The target is a flavodoxin from Alteromonadaceae, a member of a family of small electron-carrying proteins. The binding site spans neighbouring loops and helices and mixes exposed aromatic rings with acidic side chains.

Target sequence: MTALTILAGSVYGNAQHAAETVAESLSAQGIECQVCSDPQVSDVTNAGALLVITSTTGQGDVPPNLEFVFSDLKDQFPLLDRKPFAVCALGDSSYGDTYCAAGRQWFELLSELQGKAVAEMLEVDAIECFEPEKPVLAFVESIKDELVV

The starting design is a helical minibinder of 88 residues: MSFYEFGKKLREVFVSIEDKAGKDMDKETRRLLVGLQSEIEETYDFFKNNSEEEVLNLFYDIVKDDLSEEEFEEVAKEIKEVIKEVRQ

Co-folded model of the target and the binder:
Amino acid sequence: MTALTILAGSVYGNAQHAAETVAESLSAQGIECQVCSDPQVSDVTNAGALLVITSTTGQGDVPPNLEFVFSDLKDQFPLLDRKPFAVCALGDSSYGDTYCAAGRQWFELLSELQGKAVAEMLEVDAIECFEPEKPVLAFVESIKDELVV
Amino acid sequence: MSFYEFGKKLREVFVSIEDKAGKDMDKETRRLLVGLQSEIEETYDFFKNNSEEEVLNLFYDIVKDDLSEEEFEEVAKEIKEVIKEVRQ
Repeated sequence: MTALTILAGSVYGNAQHAAETVAESLSAQGIECQVCSDPQVSDVTNAGALLVITSTTGQGDVPPNLEFVFSDLKDQFPLLDRKPFAVCALGDSSYGDTYCAAGRQWFELLSELQGKAVAEMLEVDAIECFEPEKPVLAFVESIKDELVV
Repeated sequence: MSFYEFGKKLREVFVSIEDKAGKDMDKETRRLLVGLQSEIEETYDFFKNNSEEEVLNLFYDIVKDDLSEEEFEEVAKEIKEVIKEVRQ
């Protein structure tokens, strides 16, 4: 039923806000969107398309609210059959080696599951941009015809 | 006020600071501001449990090299509104 499922990798932060912004904009255009801050594998497999908007922990890991679905996807390894996906990494370049690491892990995982990446991963640096929802929305608008068929 | 709504209010303050300081605002200033949002629960508790003067002094110490006194006075009005909302 859902044309786009958005996985937001932070509950109180910029990823959730960007996800809500995208969902509101696409819904206004008639696209059925679901924002999941505590998703399960079925939310991924039942979606028509996937958008992952995620920060990274200071240790370079997937945020806690996406930790279990990420692990479950790796364990169950459901094949996505070219399901369209995109990833937006919300990073902080002051963290160096862990910059955008969770986004890269998601991009790699969804690619390994045979999803169809519709674009290169977007990176938004918190040091350079206080309103990441804006570049995220612009990115999604630029790819929506390939992401939501 | 939820942490999500507080975070949105903080970003409005950060944008106001950037508008006044310009795109060449010091990276350390940006890092310190981002840090307040990254630690949203601790920042919220600081707004709730400390005096208005203490909250204003925190921001002043972060931005004093990037804003004039007049520019900070304008930002301070916005910070005061956020403090009121947190304490309601």

One side of the target site holds loop residues Y12 and G13 and helical N14 and H17. The other holds loop residues A126, I127, E128, F130 and E131, followed by helical E133. All structures and binding effects described here come from prediction, not from laboratory measurement. Each round mutates the template, meaning the best design so far, and is compared with it.

Round 1 is K8E+K23F. Binder K8, in helix 1, rests against target H17, while K23 lies in a loop with no lasting target contact. Under this pair, the predicted interface becomes weaker. The variant has no reliable pose. A new negative charge may suit this acidic target poorly, but the loop mutation could also be responsible.

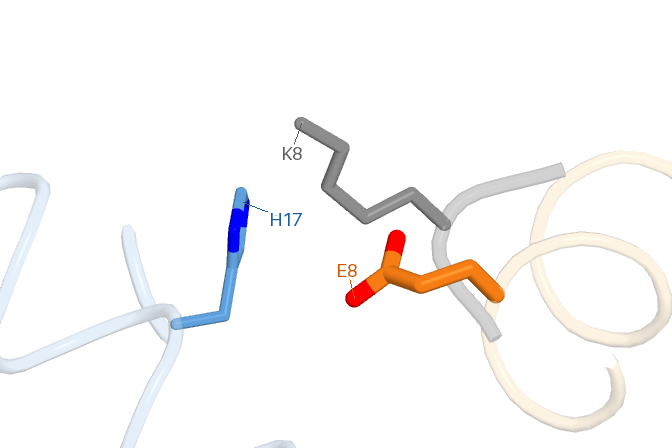
K8E beside target H17, with the old side chain in gray, the new one in orange and target residues in blue. Dashes in these pictures mark polar contacts in a single prediction; the text counts only contacts that most of the models share.

Round 2 is Y4N+V15H, both in helix 1. Binder Y4 lies against target Q16 and H17 and hydrogen-bonds to the latter, and V15 touches target E131. Predicted binding is far down on the template. No dependable complex emerges. Both replacements are more polar, so lost nonpolar packing is a plausible cause.

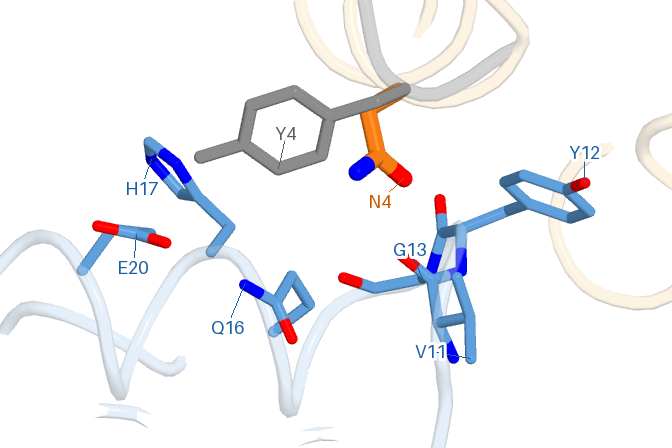
Y4N laid onto the template's pose, with target Y12, G13, Q16 and H17.

Round 3 is F14R+L33F. Binder F14, in helix 1, packs against target F130, which L33 in helix 2 only grazes. With these mutations present, the binder's hold is expected to loosen sharply. The placement is uncertain, but a charge and a bulkier ring may disrupt the nonpolar surroundings of F130.

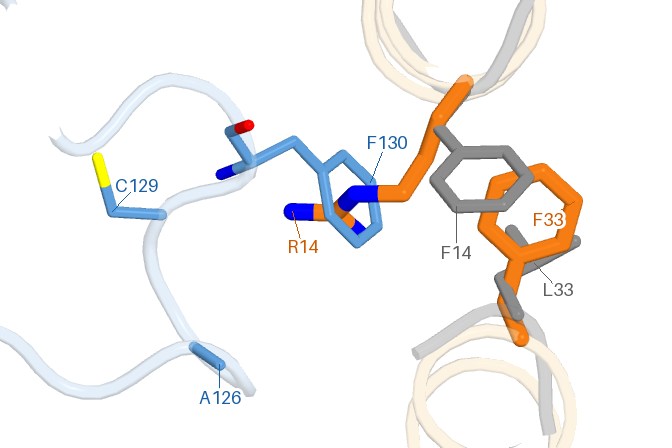
F14R+L33F laid onto the template's pose, with target A126, C129 and F130.

Round 4 is V34R+Q37Y, both in helix 2. Binder V34 nestles against target A126, I127 and F130, and Q37 hydrogen-bonds to target N14. The pair seems to hurt predicted binding badly. The binder finds no convincing position. Arginine probably fits poorly where a small hydrophobic residue sat, though the tyrosine may also crowd the interface.

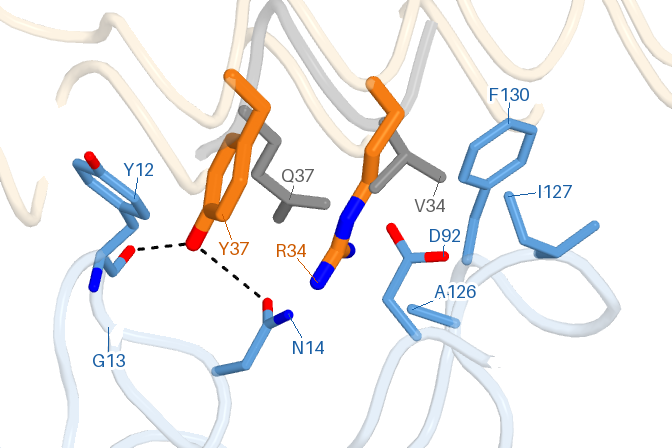
V34R+Q37Y with target N14, A126, I127 and F130.

Round 5 is E41H, in helix 3, where the binder's glutamate just brushes target Y12. Under E41H, the modelled interface becomes weaker. Histidine makes equally faint contact, while binder F3 leaves Y12 and binder R11 loses its packing and hydrogen bond with target N14. The cost appears indirect, perhaps through a shift in how helix 1 sits.

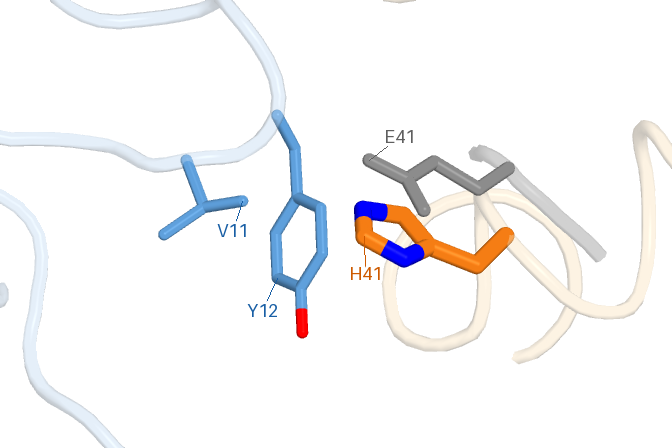
E41H beside target V11 and Y12.

Round 6 is L33F+E41K. Binder L33 and E41 lightly touch target F130 and Y12, respectively. Computed binding falls far below the template's. There is no trustworthy pose to inspect. L33F has now appeared in two poor pairs, but replacing E41 is costly even alone, so the blame cannot be assigned.

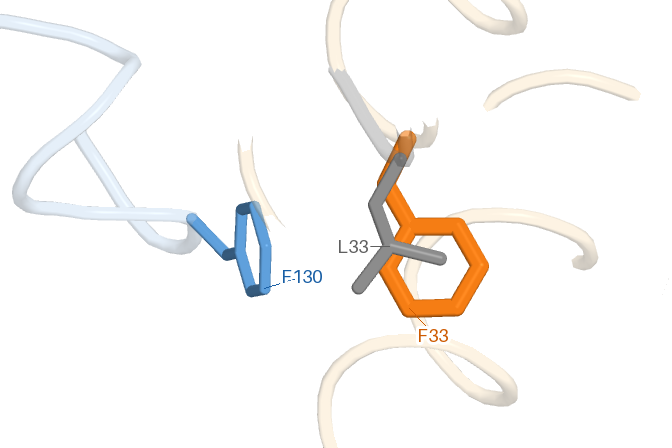
L33F beside target F130.

Round 7 is Q37R, replacing the binder glutamine that hydrogen-bonds to target N14. With arginine here, the predicted hold loosens. R37 still bonds to N14, but binder R11 stops packing against that residue. The longer, charged side chain may disturb its neighbours while adding nothing new.

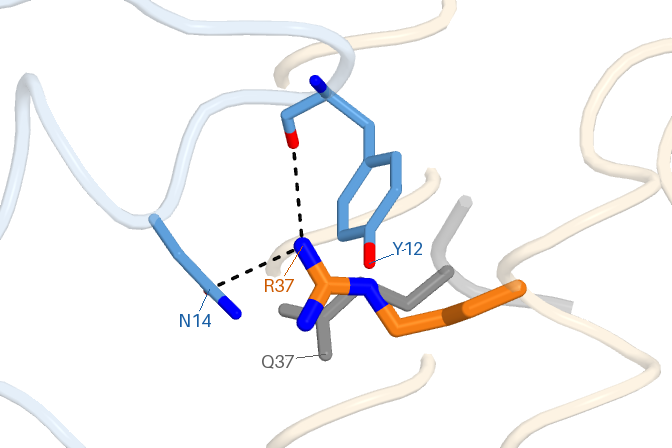
Q37R with target Y12 and N14.

Round 8 is Y4I+R11V, both in helix 1. Binder Y4 contacts target Q16 and H17. Binder R11 packs against and hydrogen-bonds to target N14 and H17, and forms a salt bridge with E133. The pair seems to make little difference to predicted binding, and the template stays. I4 skims target Y12 and G13, V11 reaches target F130, and binder I40 settles against Y12, while Q37 loses its bond to N14. New hydrophobic packing apparently offsets the lost polar contacts.

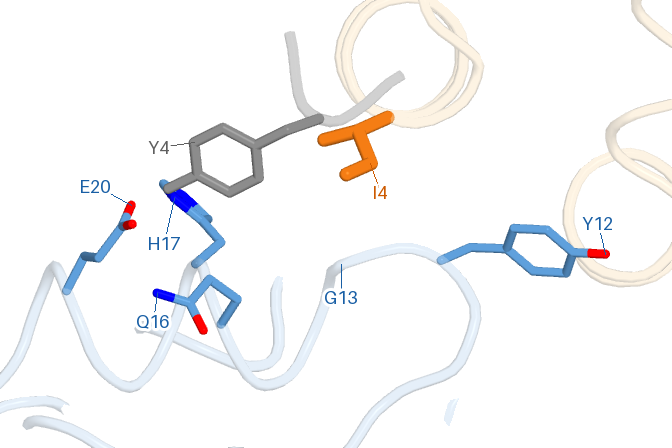
Y4I with target Y12, G13, Q16 and H17.

Round 9 is R11N+F14Y. Binder R11 engages target N14, H17 and E133, and F14 lies against target F130. Under these mutations, the computed interface weakens. N11 keeps only a hydrogen bond to N14, and Y14 still meets F130. Binder V34 loses target I127, and Q37 loses its bond to N14. Unlike in round 8, no new packing appears to compensate for the arginine.

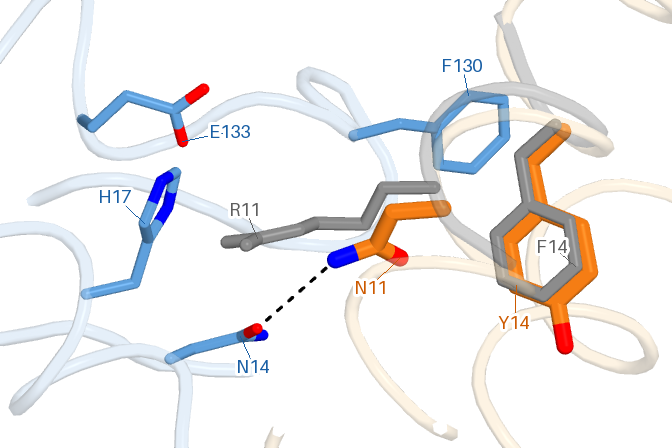
R11N+F14Y with target N14, H17, F130 and E133.

Round 10 is Y4E+K23R. Binder Y4 sits against target Q16 and H17, whereas K23 has no persistent partner on the target. Predicted binding is down against the template. The pose is unreliable. Since K23R is conservative, the glutamate is the likelier cause. Together with rounds 2 and 8, this suggests that position 4 prefers a sizeable hydrophobic group.

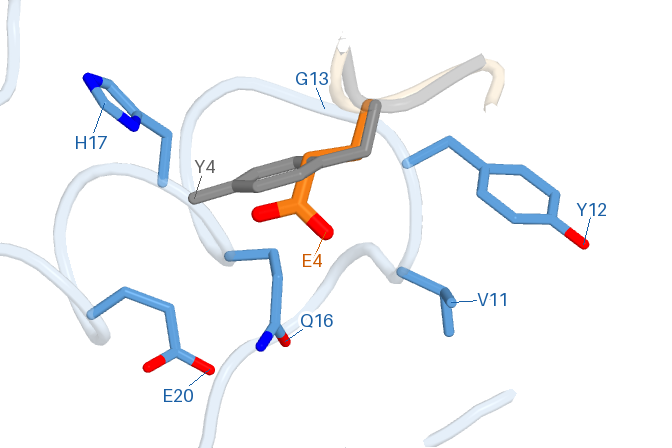
Y4E laid onto the template's pose, with target Q16, H17 and E20.

Round 11 is F14M, replacing the binder ring that packs against target F130. With methionine in place, the hold is predicted to tighten, and this variant becomes the template. M14 keeps the F130 contact, and binder R11 now packs there too, giving up its packing on target N14. A flexible, nonpolar chain may fit around the target ring better than phenylalanine, without the polarity of arginine or tyrosine.

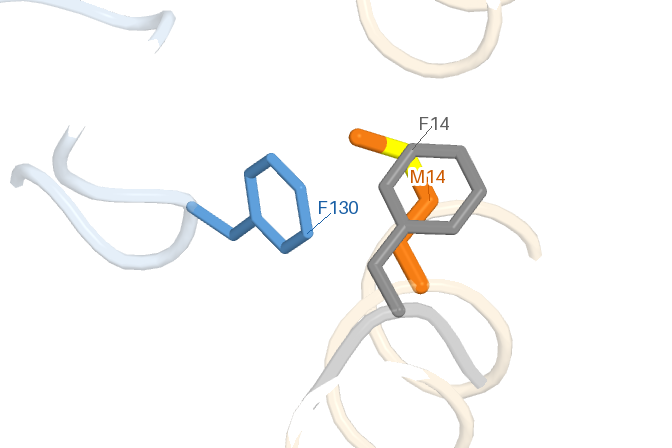
F14M beside target F130.

Round 12 is I40G, in helix 3. In the current template, binder I40 leans on target Y12. The mutation seems to hurt predicted binding. G40 makes a backbone hydrogen bond to Y12, which apparently does not repay the lost side-chain packing in this setting. Glycine also tends to destabilise helices.

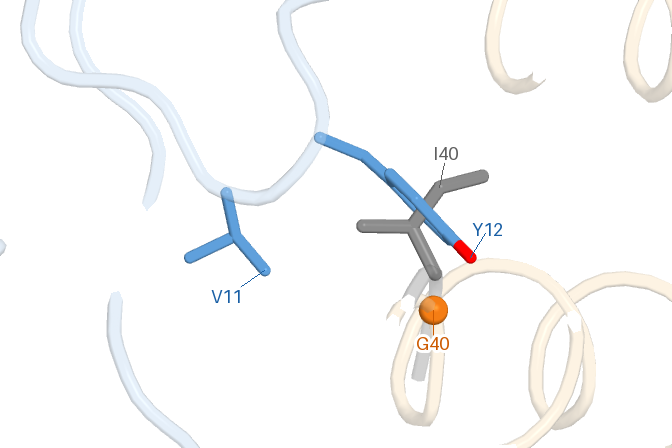
I40G beside target V11 and Y12.

Round 13 is V15T+E18N, both in helix 1. Binder V15 touches target E131, and E18 lies along target F130. Under this pair, the predicted interface becomes much weaker. No clear pose remains. Threonine adds polarity and asparagine shortens the reach, so both may erode packing on this loop, and neither favours a helix.

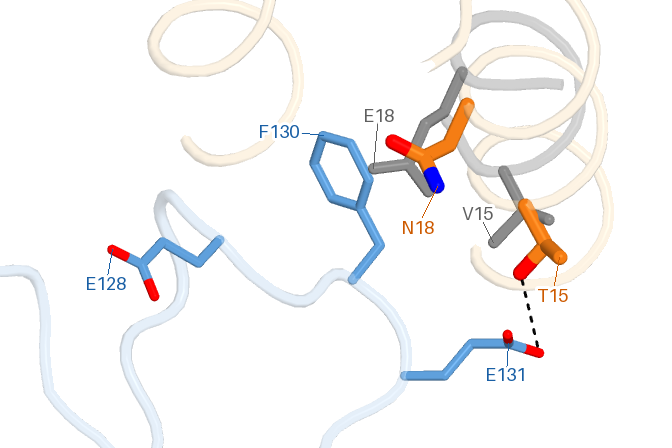
V15T+E18N with target E128, F130 and E131.

Round 14 is G7N+K8M, in helix 1. Binder G7 has no regular target contact, and K8 rests on target H17. Predicted binding is up on the template, and both mutations carry forward. N7 hydrogen-bonds to the backbone of target Y12 and to N14, while M8 keeps the packing on H17. Binder Y4 shifts its packing from H17 to target G13, and E41 gains a hydrogen bond to Y12. Binder R11 loses its bond to N14 and its packing on H17. The asparagine's new bonds are an appealing explanation, but its effect cannot be separated from the methionine's.

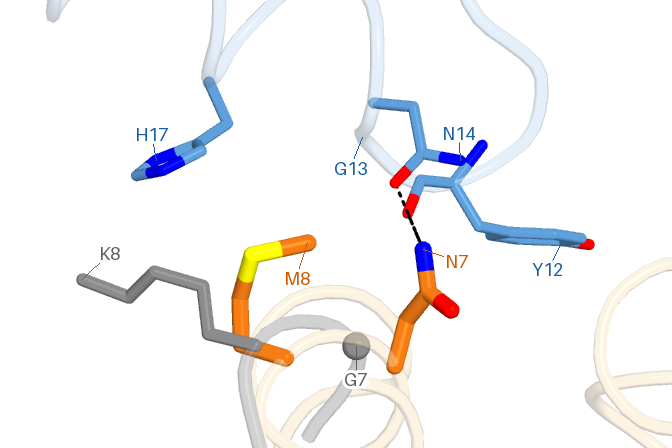
G7N+K8M with target Y12, G13, N14 and H17.

Round 15 is Q37R+I40G. Binder Q37 now only grazes target N14, and I40 packs against target Y12. With both mutations present, the modelled hold loosens greatly. R37 brushes target Y12, N14 and F130, and G40 hardly reaches Y12. Binder S38 gains a backbone hydrogen bond to Y12, but the bonds from N7 to N14 and from E41 to Y12 disappear. Firm contacts seem to have been traded for glancing ones.

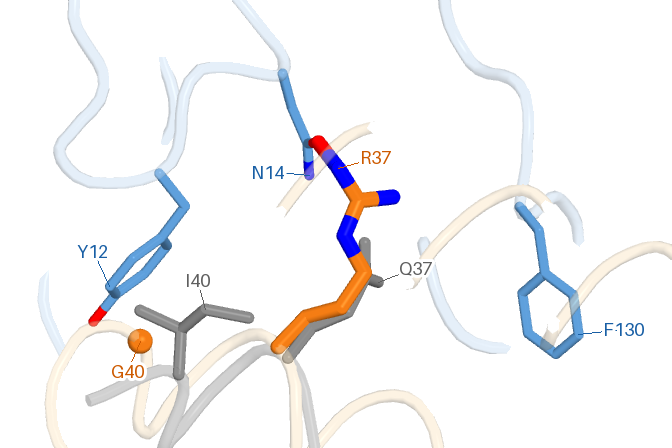
Q37R+I40G with target Y12, N14 and F130.

Round 16 is F3M+I40G. Binder F3 in helix 1 and I40 in helix 3 both press on target Y12. The pair seems to help predicted binding, and both mutations enter the template. M3 keeps the Y12 contact, while G40 scarcely touches it. Binder N7 now packs on Y12 too, and E41's hydrogen bond to it becomes a backbone one. Less bulk may let the target ring settle between the helices. Given rounds 12 and 15, glycine's effect probably depends on context, and F3M is never tested alone.

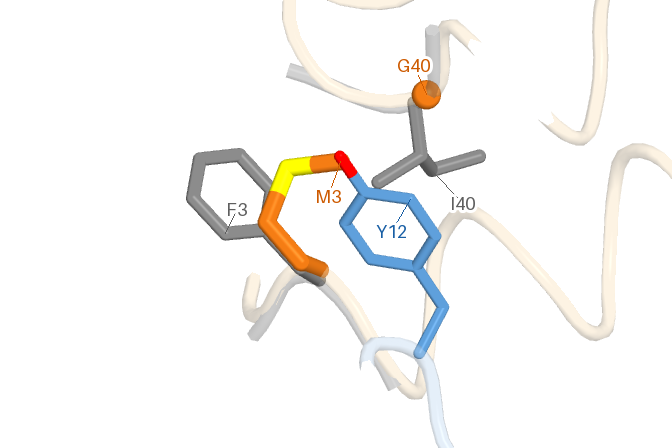
F3M+I40G around target Y12.

Round 17 is V13I+Q37R. Binder V13, in helix 1, has no stable target contact, and Q37 lightly touches target Y12 and N14. Under this pair, the computed interface becomes weaker. I13 stays out of the interface, and R37 adds only a faint touch on target F130. The contacts explain little, though every variant carrying Q37R has fared worse than its template.

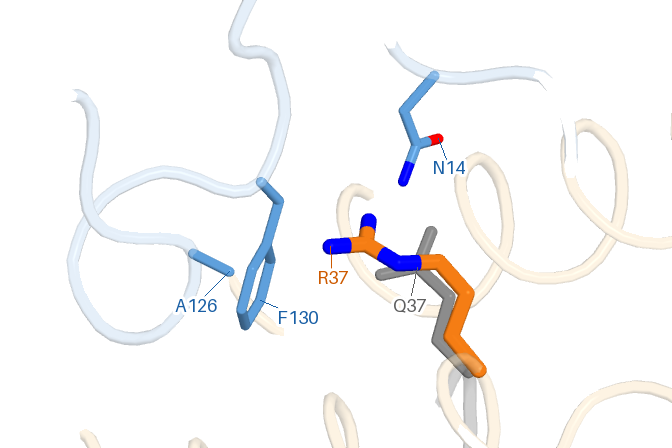
Q37R with target N14, A126 and F130.

Round 18 is K27N+E41Y. Binder K27, in helix 2, forms a salt bridge with target E128, and E41 packs against target Y12 and makes a backbone hydrogen bond to it. Predicted binding is far down on the template. N27 loses touch with the target, and Y41 keeps the packing but not the hydrogen bond. Either polar loss could account for the drop.

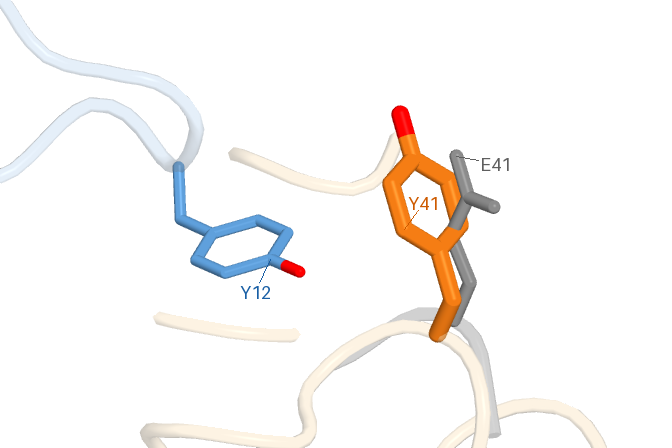
E41Y beside target Y12.

The best design is the one from round 16, carrying F3M+G7N+K8M+F14M+I40G. It has a confidently modelled interface and is predicted to bind far better than the start.

Final sequence: MSMYEFNMKLREVMVSIEDKAGKDMDKETRRLLVGLQSEGEETYDFFKNNSEEEVLNLFYDIVKDDLSEEEFEEVAKEIKEVIKEVRQ

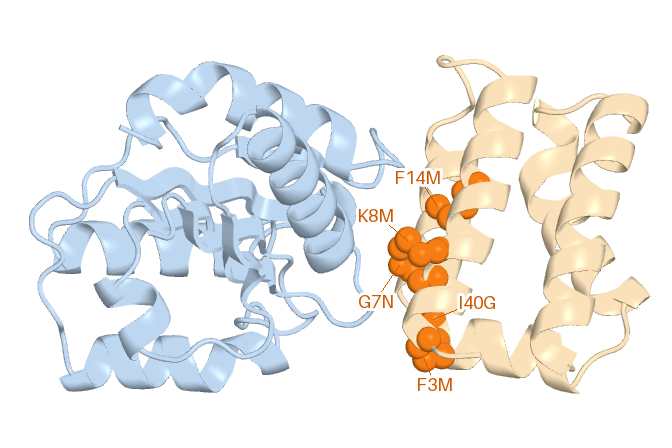
The final complex, with the target in pale blue, the binder in pale orange and side chains that differ from the start as orange spheres.

The predictions favour a binder that encloses both exposed target rings, F130 and Y12. Binder M14, E18, M25, R30, L33 and V34 surround F130, and flexible methionine is preferred to phenylalanine at position 14. Binder R30, R31 and V34 cover target I127, with R30 also bonding to its backbone. Target Y12 is held by binder M3, N7 and E41, with the small amide of N7 also bonding to target N14. Glycine at binder position 40 is favoured only in the design that also has M3.

At the edges, the favoured design places hydrophobic binder Y4, M8 and V15 against target G13, H17 and E131, respectively. Positive binder K27 and R11 pair with target E128 and E133, although R11 can give way to valine alongside Y4I at no clear predicted cost.

The predictions argue against arginine at binder position 37 and against replacing E41. With less certainty, because these mutations come in pairs, they also disfavour small polar or acidic residues at position 4, polar ones at 14 and 15, a shorter side chain at 18, loss of the charge at 27, and extra bulk at 33 and 34.